# Changing a nanobody at a strand of a DUF4352 protein

An isoleucine sat at the heart of the site, in a target strand whose backbone was available for hydrogen bonding. The target was a DUF4352 domain-containing protein from Eubacteriales, and the binder was a 126-residue nanobody. Nothing here was measured experimentally: all structures and binding effects were computational predictions.

Target sequence: MLEKVGFELGEKKYVCISVRSTNGKPFDVTSAKYVLRNGEQEENLGTCEIMQKSDTETLLSALIQPMIKGGSYTLEFTYEIPPEILKHEVRIYVS

Starting nanobody: EVQLLESGGGLVQAGDSLRLSCAASGRTSSLRSMGWFRQAPGKEREFVAAINLRLGIPYYADSVKGRFTISRDNAKNTVYLQMNSLKPEDTAIYYCAALKVWLSNPARWLENVDYWGQGTQVTVSS

The two are predicted to dock like this:
Amino acid sequence: MLEKVGFELGEKKYVCISVRSTNGKPFDVTSAKYVLRNGEQEENLGTCEIMQKSDTETLLSALIQPMIKGGSYTLEFTYEIPPEILKHEVRIYVS
Amino acid sequence: EVQLLESGGGLVQAGDSLRLSCAASGRTSSLRSMGWFRQAPGKEREFVAAINLRLGIPYYADSVKGRFTISRDNAKNTVYLQMNSLKPEDTAIYYCAALKVWLSNPARWLENVDYWGQGTQVTVSS
């Protein structure tokens, strides 16, 4: 099941994902960024806020304001847990 | 369940240096970041510097960049603030702060401080 988040046109709000350790080992997210796309068009990009809640859970937050009602929006997170570079995608609906 | 004890404050002349220390005791394993805030009379408490305890990455307010250095000694559960080239505008009560979370956005740190120290006075005369 793909994650999806609803917006009303004009809203500016955070979209948050949770990164969790599955084996109980501590990890650190050293950087995180996002890209908001409508179809293939990059509408907005930036740096995520990172909140390490515990040794095994970190939240990544992107503040976005989709500007086109109805579009085919995706929000792609790219984050680093060195040496790994990881990605996660959220679908955005704008009504 | 976490206690913070600051030391190292005092009266100095402009251009001098001071080193502040903050020792944490109690359930310190829950801490993810520590740092310093300051409050001058009649002003709001403001961020000075903080450090991610696991990674050792420091963060500074613009007003102190290049003059202040934060560091940590995790074996002693202590953070230090080396304050160089002090100015009269640095005069304030300096409070140690500790957080159970680490936040990449410094604007969110004040409202997420879990533990405060009692404060140590720093006075810089011209």
């Amino acid at each position: 099941m793909l994650e999806k988040v609803g917006f009303e046109l004009g809203e500016k709000k955070y979209v948050c994902i949770s990164v969790r350790s599955t084996n109980g080992k501590p990890f650190d997210v050293t950087s995180a960024k996002y890209v908001l796309r409508n179809g293939e068009q990059e509408e907005n990009l930036g740096t995520c806020e990172i909140m390490q809640k515990s040794d095994t859970e970190t939240l990544l937050s992107a503040l976005i304001q989709p500007m086109i009602k109805g579009g085919s929006y995706t929000l792609e997170f790219t984050y680093e847990i060195p040496p790994e570079i990881l990605k996660h995608e959220v679908r955005i609906y704008v009504s | 369940e976490v206690q913070l004890l600051e030391s190292g404050g005092g009266l100095v002349q402009a251009g001098d240096s001071l080193r502040l220390s903050c020792a944490a005791s109690g359930r310190t394993s829950s801490l993810r970041s520590m740092g310093w805030f300051r409050q001058a009379p009649g002003k709001e408490r403001e961020f000075v510097a903080a450090i991610n305890l696991r990674l050792g990455i420091p963060y500074y307010a613009d007003s102190v960049k290049g003059r202040f250095t934060i560091s940590r000694d995790n074996a002693k559960n202590t953070v230090y603030l080396q304050m160089n080239s002090l100015k009269p505008e640095d005069t304030a009560i300096y409070y140690c702060a500790a957080l159970k979370v680490w936040l990449s956005n410094p604007a969110r740190w004040l409202e997420n401080v879990d533990y405060w120290g009692q404060g140590t006075q720093v006075t810089v005369s011209s």

Numbering runs sequentially along each chain, without an antibody scheme. That isoleucine was the target's I50. The binder's CDR3 lay along its strand, with S104 and W102 making backbone hydrogen bonds to the target's I50 and Q52, respectively. Around them, the binder's R32, R54 and R108 formed salt bridges with the target's D55, D28 and E49, in that order.

Each design changed the baseline, meaning the best nanobody so far, and was compared with it.

## R54K

R54K gave a predicted loss of binding relative to the baseline. In CDR2, R54 had rested against the target's D28 and formed a salt bridge with it. Lysine kept the charge, but the design had no reliable binding pose. Arginine's broad, flat guanidinium group may have engaged the carboxylate in a way that a single amine could not.

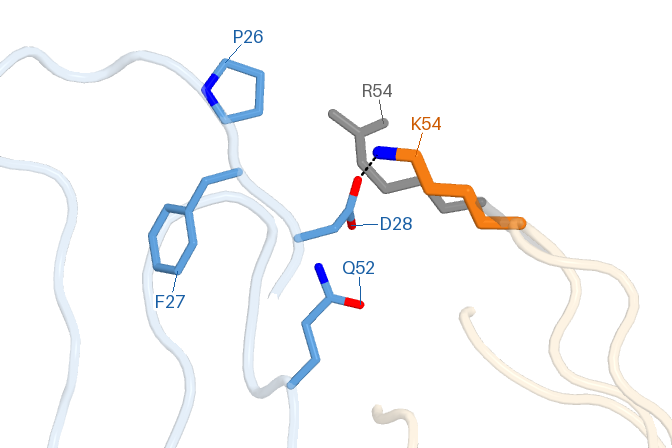
R54K near the target's P26, F27, D28 and Q52, with the old side chain gray, the new one orange and target residues blue. Here and below, any dashes link polar atoms that lie close in one sampled model; only those that persist from model to model count as bonds in the text.

## R32K/L55F

Set against the baseline, R32K/L55F was predicted to be a far weaker binder. R32, in CDR1, had lain against the target's S54 and paired with D55, while the binder's L55, in CDR2, had touched the target's D28. No dependable pose emerged. Lysine's shorter reach or phenylalanine's bulk could have been responsible.

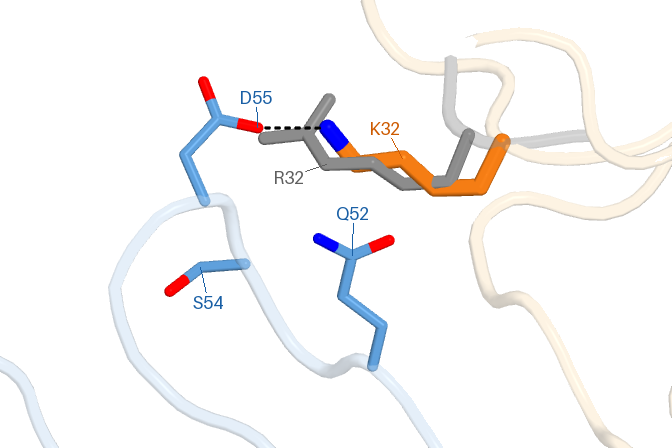
R32K with the target's Q52, S54 and D55.

## R32L/R108S

With R32L/R108S, predicted affinity diminished. The changes removed the charges that had paired with the target's D55 and E49. In CDR3, R108 had also leaned on and hydrogen-bonded to the target's Y14. The model could not place this design with confidence, plausibly because neither leucine nor serine can form a salt bridge.

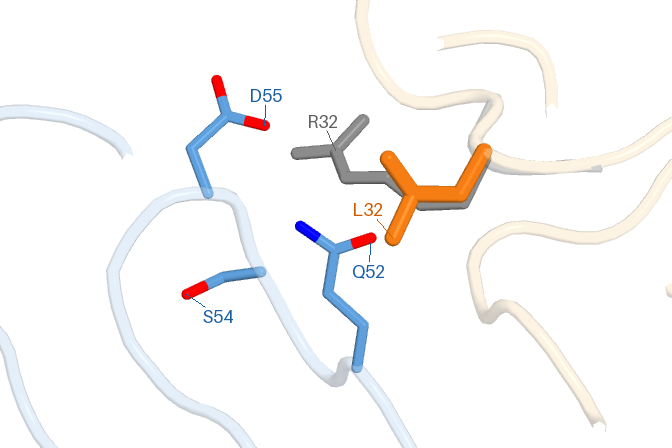
R32L, laid onto the earlier design's pose, with the target's Q52, S54 and D55.

## L103P

The L103P design was modelled as a stronger binder and became the baseline. Proline kept leucine's contact with the target's M51. The binder's V101 gained contact with the target's K53, while the binder's R108 no longer leaned on Y14. Proline restricts the backbone, so it may have steadied CDR3 between the strand-pairing residues W102 and S104.

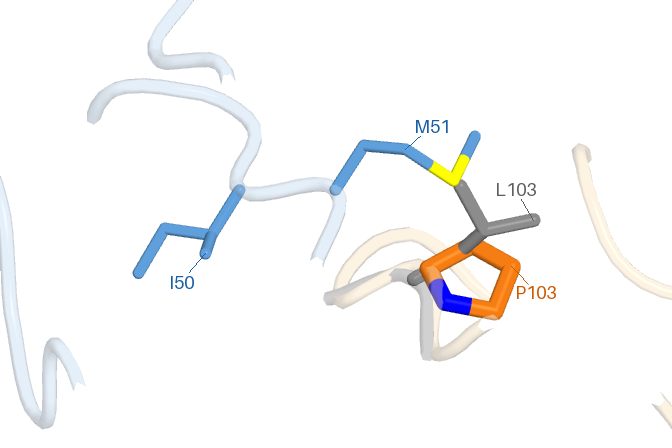
L103P with the target's I50 and M51.

## L55N/S104V

L55N/S104V was a large predicted loss for binding. The binder's L55 had touched the target's D28, and S104 had held the target's I50 through backbone pairing, a further hydrogen bond and close packing. The new pose was uncertain. Valine lacks serine's hydroxyl and asparagine is more polar than leucine, but their effects could not be separated.

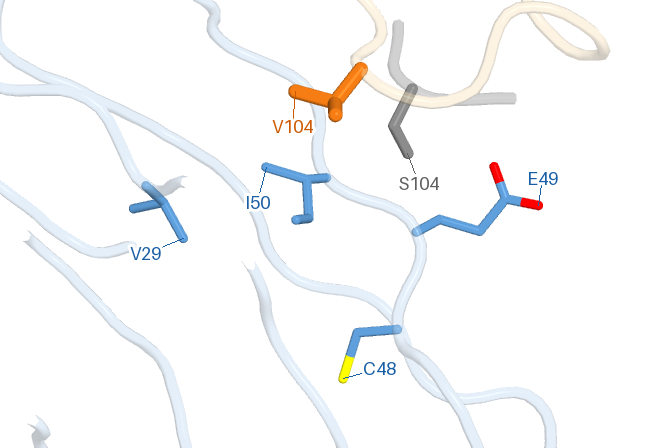
S104V with the target's V29, C48, E49 and I50.

## R54E/R108S

For R54E/R108S, the computed result fell far below the baseline. The binder's R54 had paired with the target's D28, and R108 with E49 while also hydrogen-bonding to Y14. No credible pose remained. Glutamate would probably be repelled by D28, and serine offered E49 no countercharge, so both changes could have contributed.

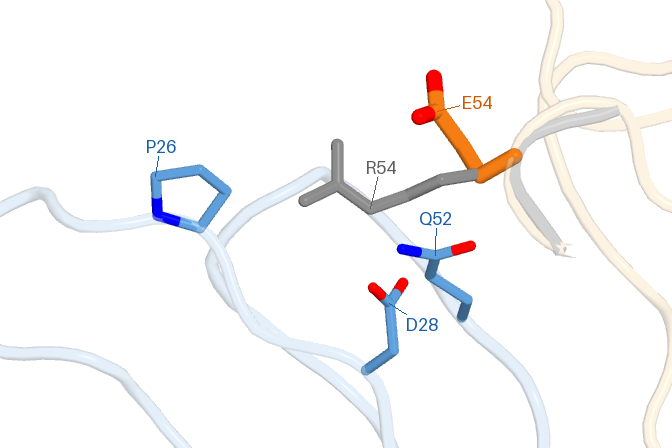
R54E, laid onto the earlier design's pose, with the target's P26, D28 and Q52.

## R32Y/L55A

Compared with the baseline, R32Y/L55A was expected to bind far more weakly. Tyrosine removed the charge facing the target's D55, and alanine removed most of the side chain that had covered the target's D28. Without a trustworthy pose, it was unclear which mattered more.

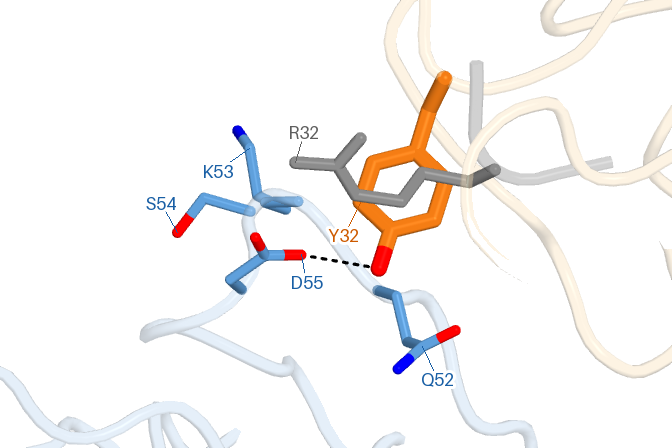
R32Y with the target's Q52, K53, S54 and D55.

## R108H

Predicted affinity declined with R108H. Arginine had offered the target a salt bridge to E49 and a hydrogen bond to Y14, whereas histidine made only a hydrogen bond to E49. Histidine is shorter and mostly uncharged at neutral pH, which suggested that reach, charge or both mattered here.

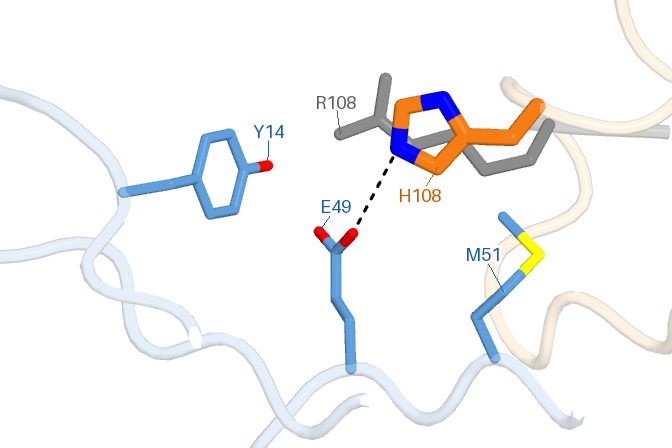
R108H with the target's Y14, E49 and M51.

## S33A/N52R

The S33A/N52R design was predicted to bind far more strongly, and both changes were carried forward. CDR1 position 33 made no lasting target contact as either serine or alanine. In CDR2, N52 had only grazed the target's Q52, but arginine hydrogen-bonded to that glutamine and to the backbone of V29.

The binder's R32 also gained contact with the target's Q52, and R54 with P26. Meanwhile, CDR3 lost close contact with the target's M51 and its hydrogen bonds from N105 to E49 and from R108 to Y14. Arginine's longer reach offered the visible explanation, although an indirect contribution from alanine could not be excluded.

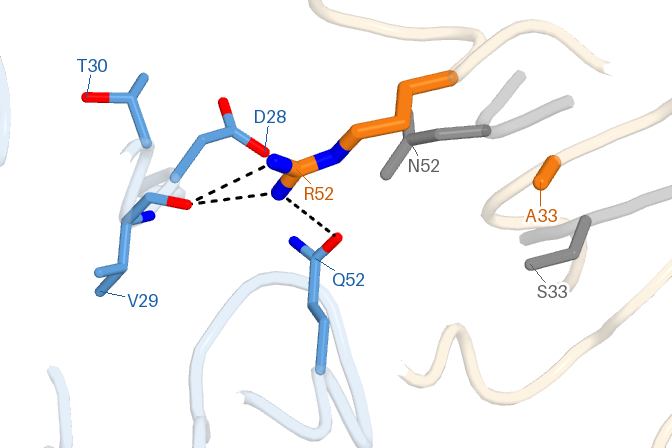
N52R and S33A with the target's D28, V29, T30 and Q52.

## R54N

R54N was a predicted loss for binding. In this baseline, the binder's R54 had touched the target's P26, D28 and D55 and formed a salt bridge with D28. Asparagine touched only D28, through a neutral hydrogen bond, and the binder's R52 gained contact with it too. Taken with the lysine result, this suggested that the position rewarded arginine's length and shape as well as, perhaps, its charge.

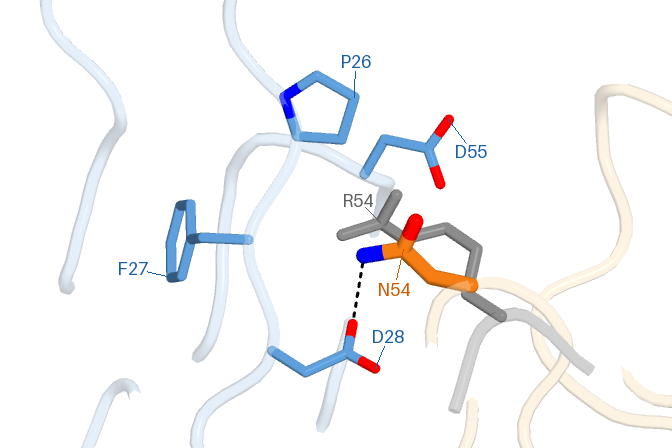
R54N with the target's P26, F27, D28 and D55.

## S104R

Modelling put S104R roughly level with the baseline, which stayed in place. Arginine kept the backbone pairing and contact with the target's I50 but lost serine's additional hydrogen bond. It reached across to the target's T30, hydrogen-bonded to the V29 backbone and formed a salt bridge with D28.

CDR2 rearranged in turn. The binder's R52 traded its V29 bond for a salt bridge with D28, R54 lost its bridge to D28, and L55 met the target's P26 and F27. The new contacts seemed to replace existing ones without adding much.

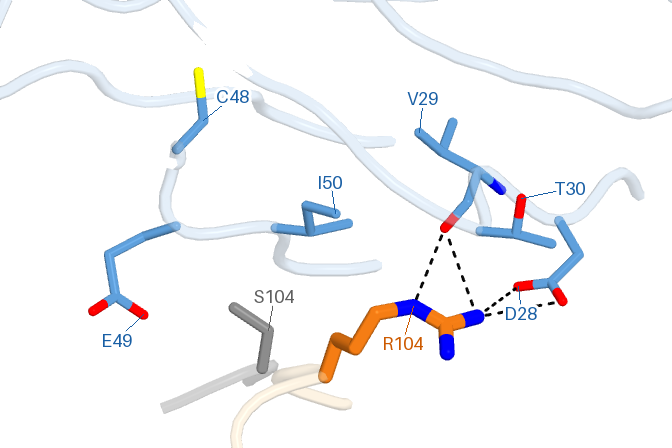
S104R with the target's D28, V29, T30, C48, E49 and I50.

## R52N/L55T

Against the baseline, R52N/L55T was a much weaker binder in the prediction. It removed the arginine that had bonded to the target's V29 and Q52 and shortened the side chain resting on D28 and T30. No convincing pose was found. The result was consistent with a benefit from the binder's R52, but the threonine prevented a clean test.

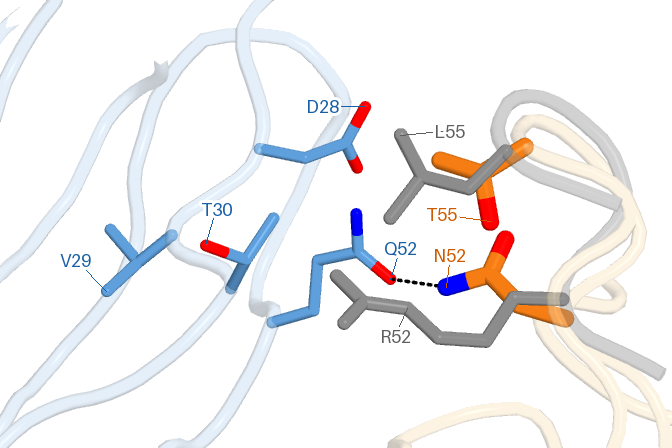
R52N and L55T with the target's D28, V29, T30 and Q52.

## V101Q/S104L

Computed affinity fell sharply with V101Q/S104L. In CDR3, V101 had nestled against the target's M51 and K53, and S104 had gripped I50. The design could not be positioned reliably. A polar glutamine may have suited the first contact poorly, or leucine may have missed serine's hydrogen bonding at the second.

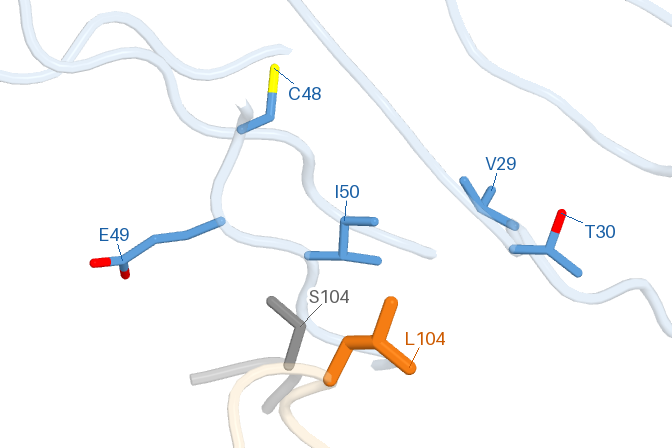
S104L with the target's V29, T30, C48, E49 and I50.

## V101I/S104Y

The V101I/S104Y design was predicted to be far weaker than the baseline. Isoleucine preserved the contacts with the target's M51 and K53. Tyrosine kept the backbone pairing with I50, lost serine's extra bond and hydrogen-bonded to the target's V29 backbone. The binder's R52 switched from V29 to a salt bridge with D28, and W102 lost its packing against the target's Q52.

The added bulk may have unsettled CDR3. However, R52 had made the same switch in S104R at no apparent cost, and the contacts did not fully explain so large a drop.

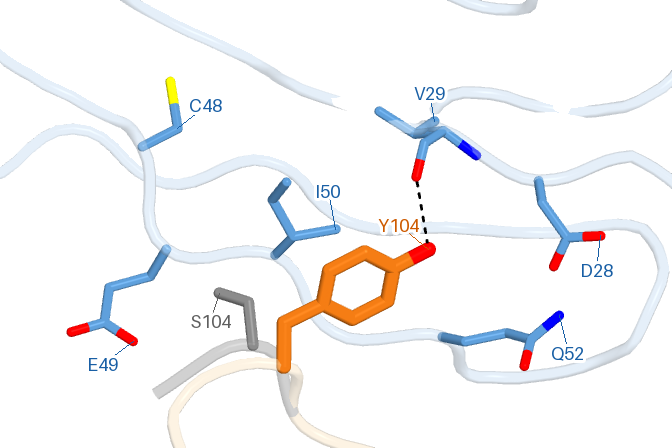
S104Y with the target's D28, V29, C48, E49, I50 and Q52.

## L55K

L55K counted against predicted binding. Leucine had covered the target's D28 and T30, whereas lysine touched only D28 and formed no salt bridge. The binder's R52 gained a bridge to D28, and R54 met the target's F27. With two arginines already nearby, another positive charge was probably worth less than leucine's packing.

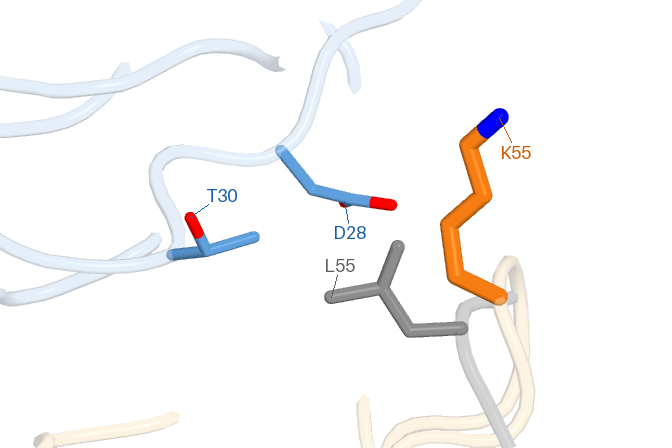
L55K with the target's D28 and T30.

## P103F

P103F produced a predicted gain and became the baseline. By this stage, proline was only brushing the target's I50 and M51. Phenylalanine restored close contact with M51, and the binder's N105 regained its hydrogen bond to the target's E49. Aromatic rings pack well against methionine, which may have outweighed any rigidity that proline had supplied.

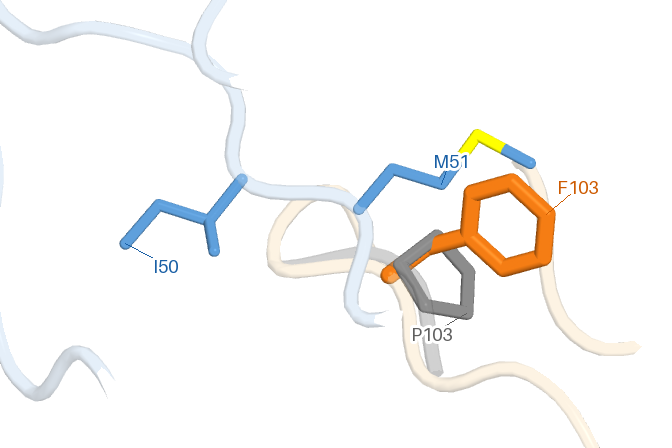
P103F with the target's I50 and M51.

## R32Y/R108K

Relative to the baseline, R32Y/R108K was modelled as a weaker binder. Tyrosine kept the contacts with the target's Q52 and S54 but replaced the D55 salt bridge with hydrogen bonds to that residue's side chain and backbone. Lysine preserved the bridge to the target's E49. The binder's N105 settled against E49, while R54 lost contact with the target's P26. The missing charge at position 32 was a plausible cause, though neither change was tested alone.

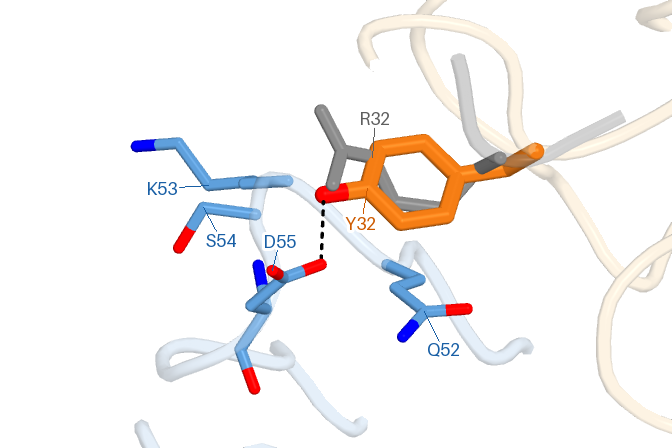
R32Y with the target's Q52, K53, S54 and D55.

## The resulting nanobody

The best design differed from the start by S33A/N52R/L103F. It was predicted to bind far better, with a confidently modelled interface.

Final sequence: EVQLLESGGGLVQAGDSLRLSCAASGRTSSLRAMGWFRQAPGKEREFVAAIRLRLGIPYYADSVKGRFTISRDNAKNTVYLQMNSLKPEDTAIYYCAALKVWFSNPARWLENVDYWGQGTQVTVSS

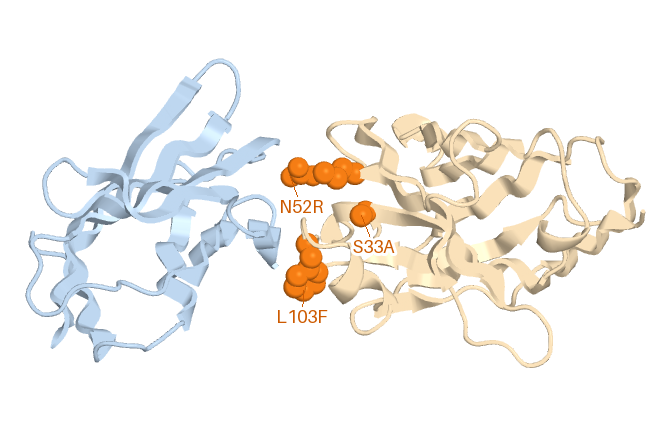
The whole final complex, with the target pale blue, the binder pale orange and side chains that differ from the start as orange spheres.

## What this target wants from a binder

The predictions favored a CDR3 paired with the target's strand, with the binder's W102 and S104 bonded to the backbone of Q52 and I50. Beside them, V101 and F103 supplied nonpolar contact with the target's M51. Serine sufficed at position 104 and arginine was tolerated, while valine, leucine and tyrosine appeared only in double changes that fared much worse. W102 and N105 were never varied, so their roles rested on modelled contacts alone.

Around that strand, the predictions favored arginines: R54 facing the target's D28 and D55, R108 facing E49, and R32 facing D55. Single changes supported the first two, whereas R32 was only ever replaced alongside another residue. The binder's R52, which arrived with A33 in the largest gain, linked the target's V29 backbone to Q52. Leucine remained the preferred residue at binder position 55, against the target's D28.

The predictions argued against shortening or neutralizing these arginines, assuming that lysine could stand in for them, or placing an acid opposite D28. Extra positive charge near D28 was not automatically useful either, since it brought no predicted gain at binder position 104 and a loss at position 55.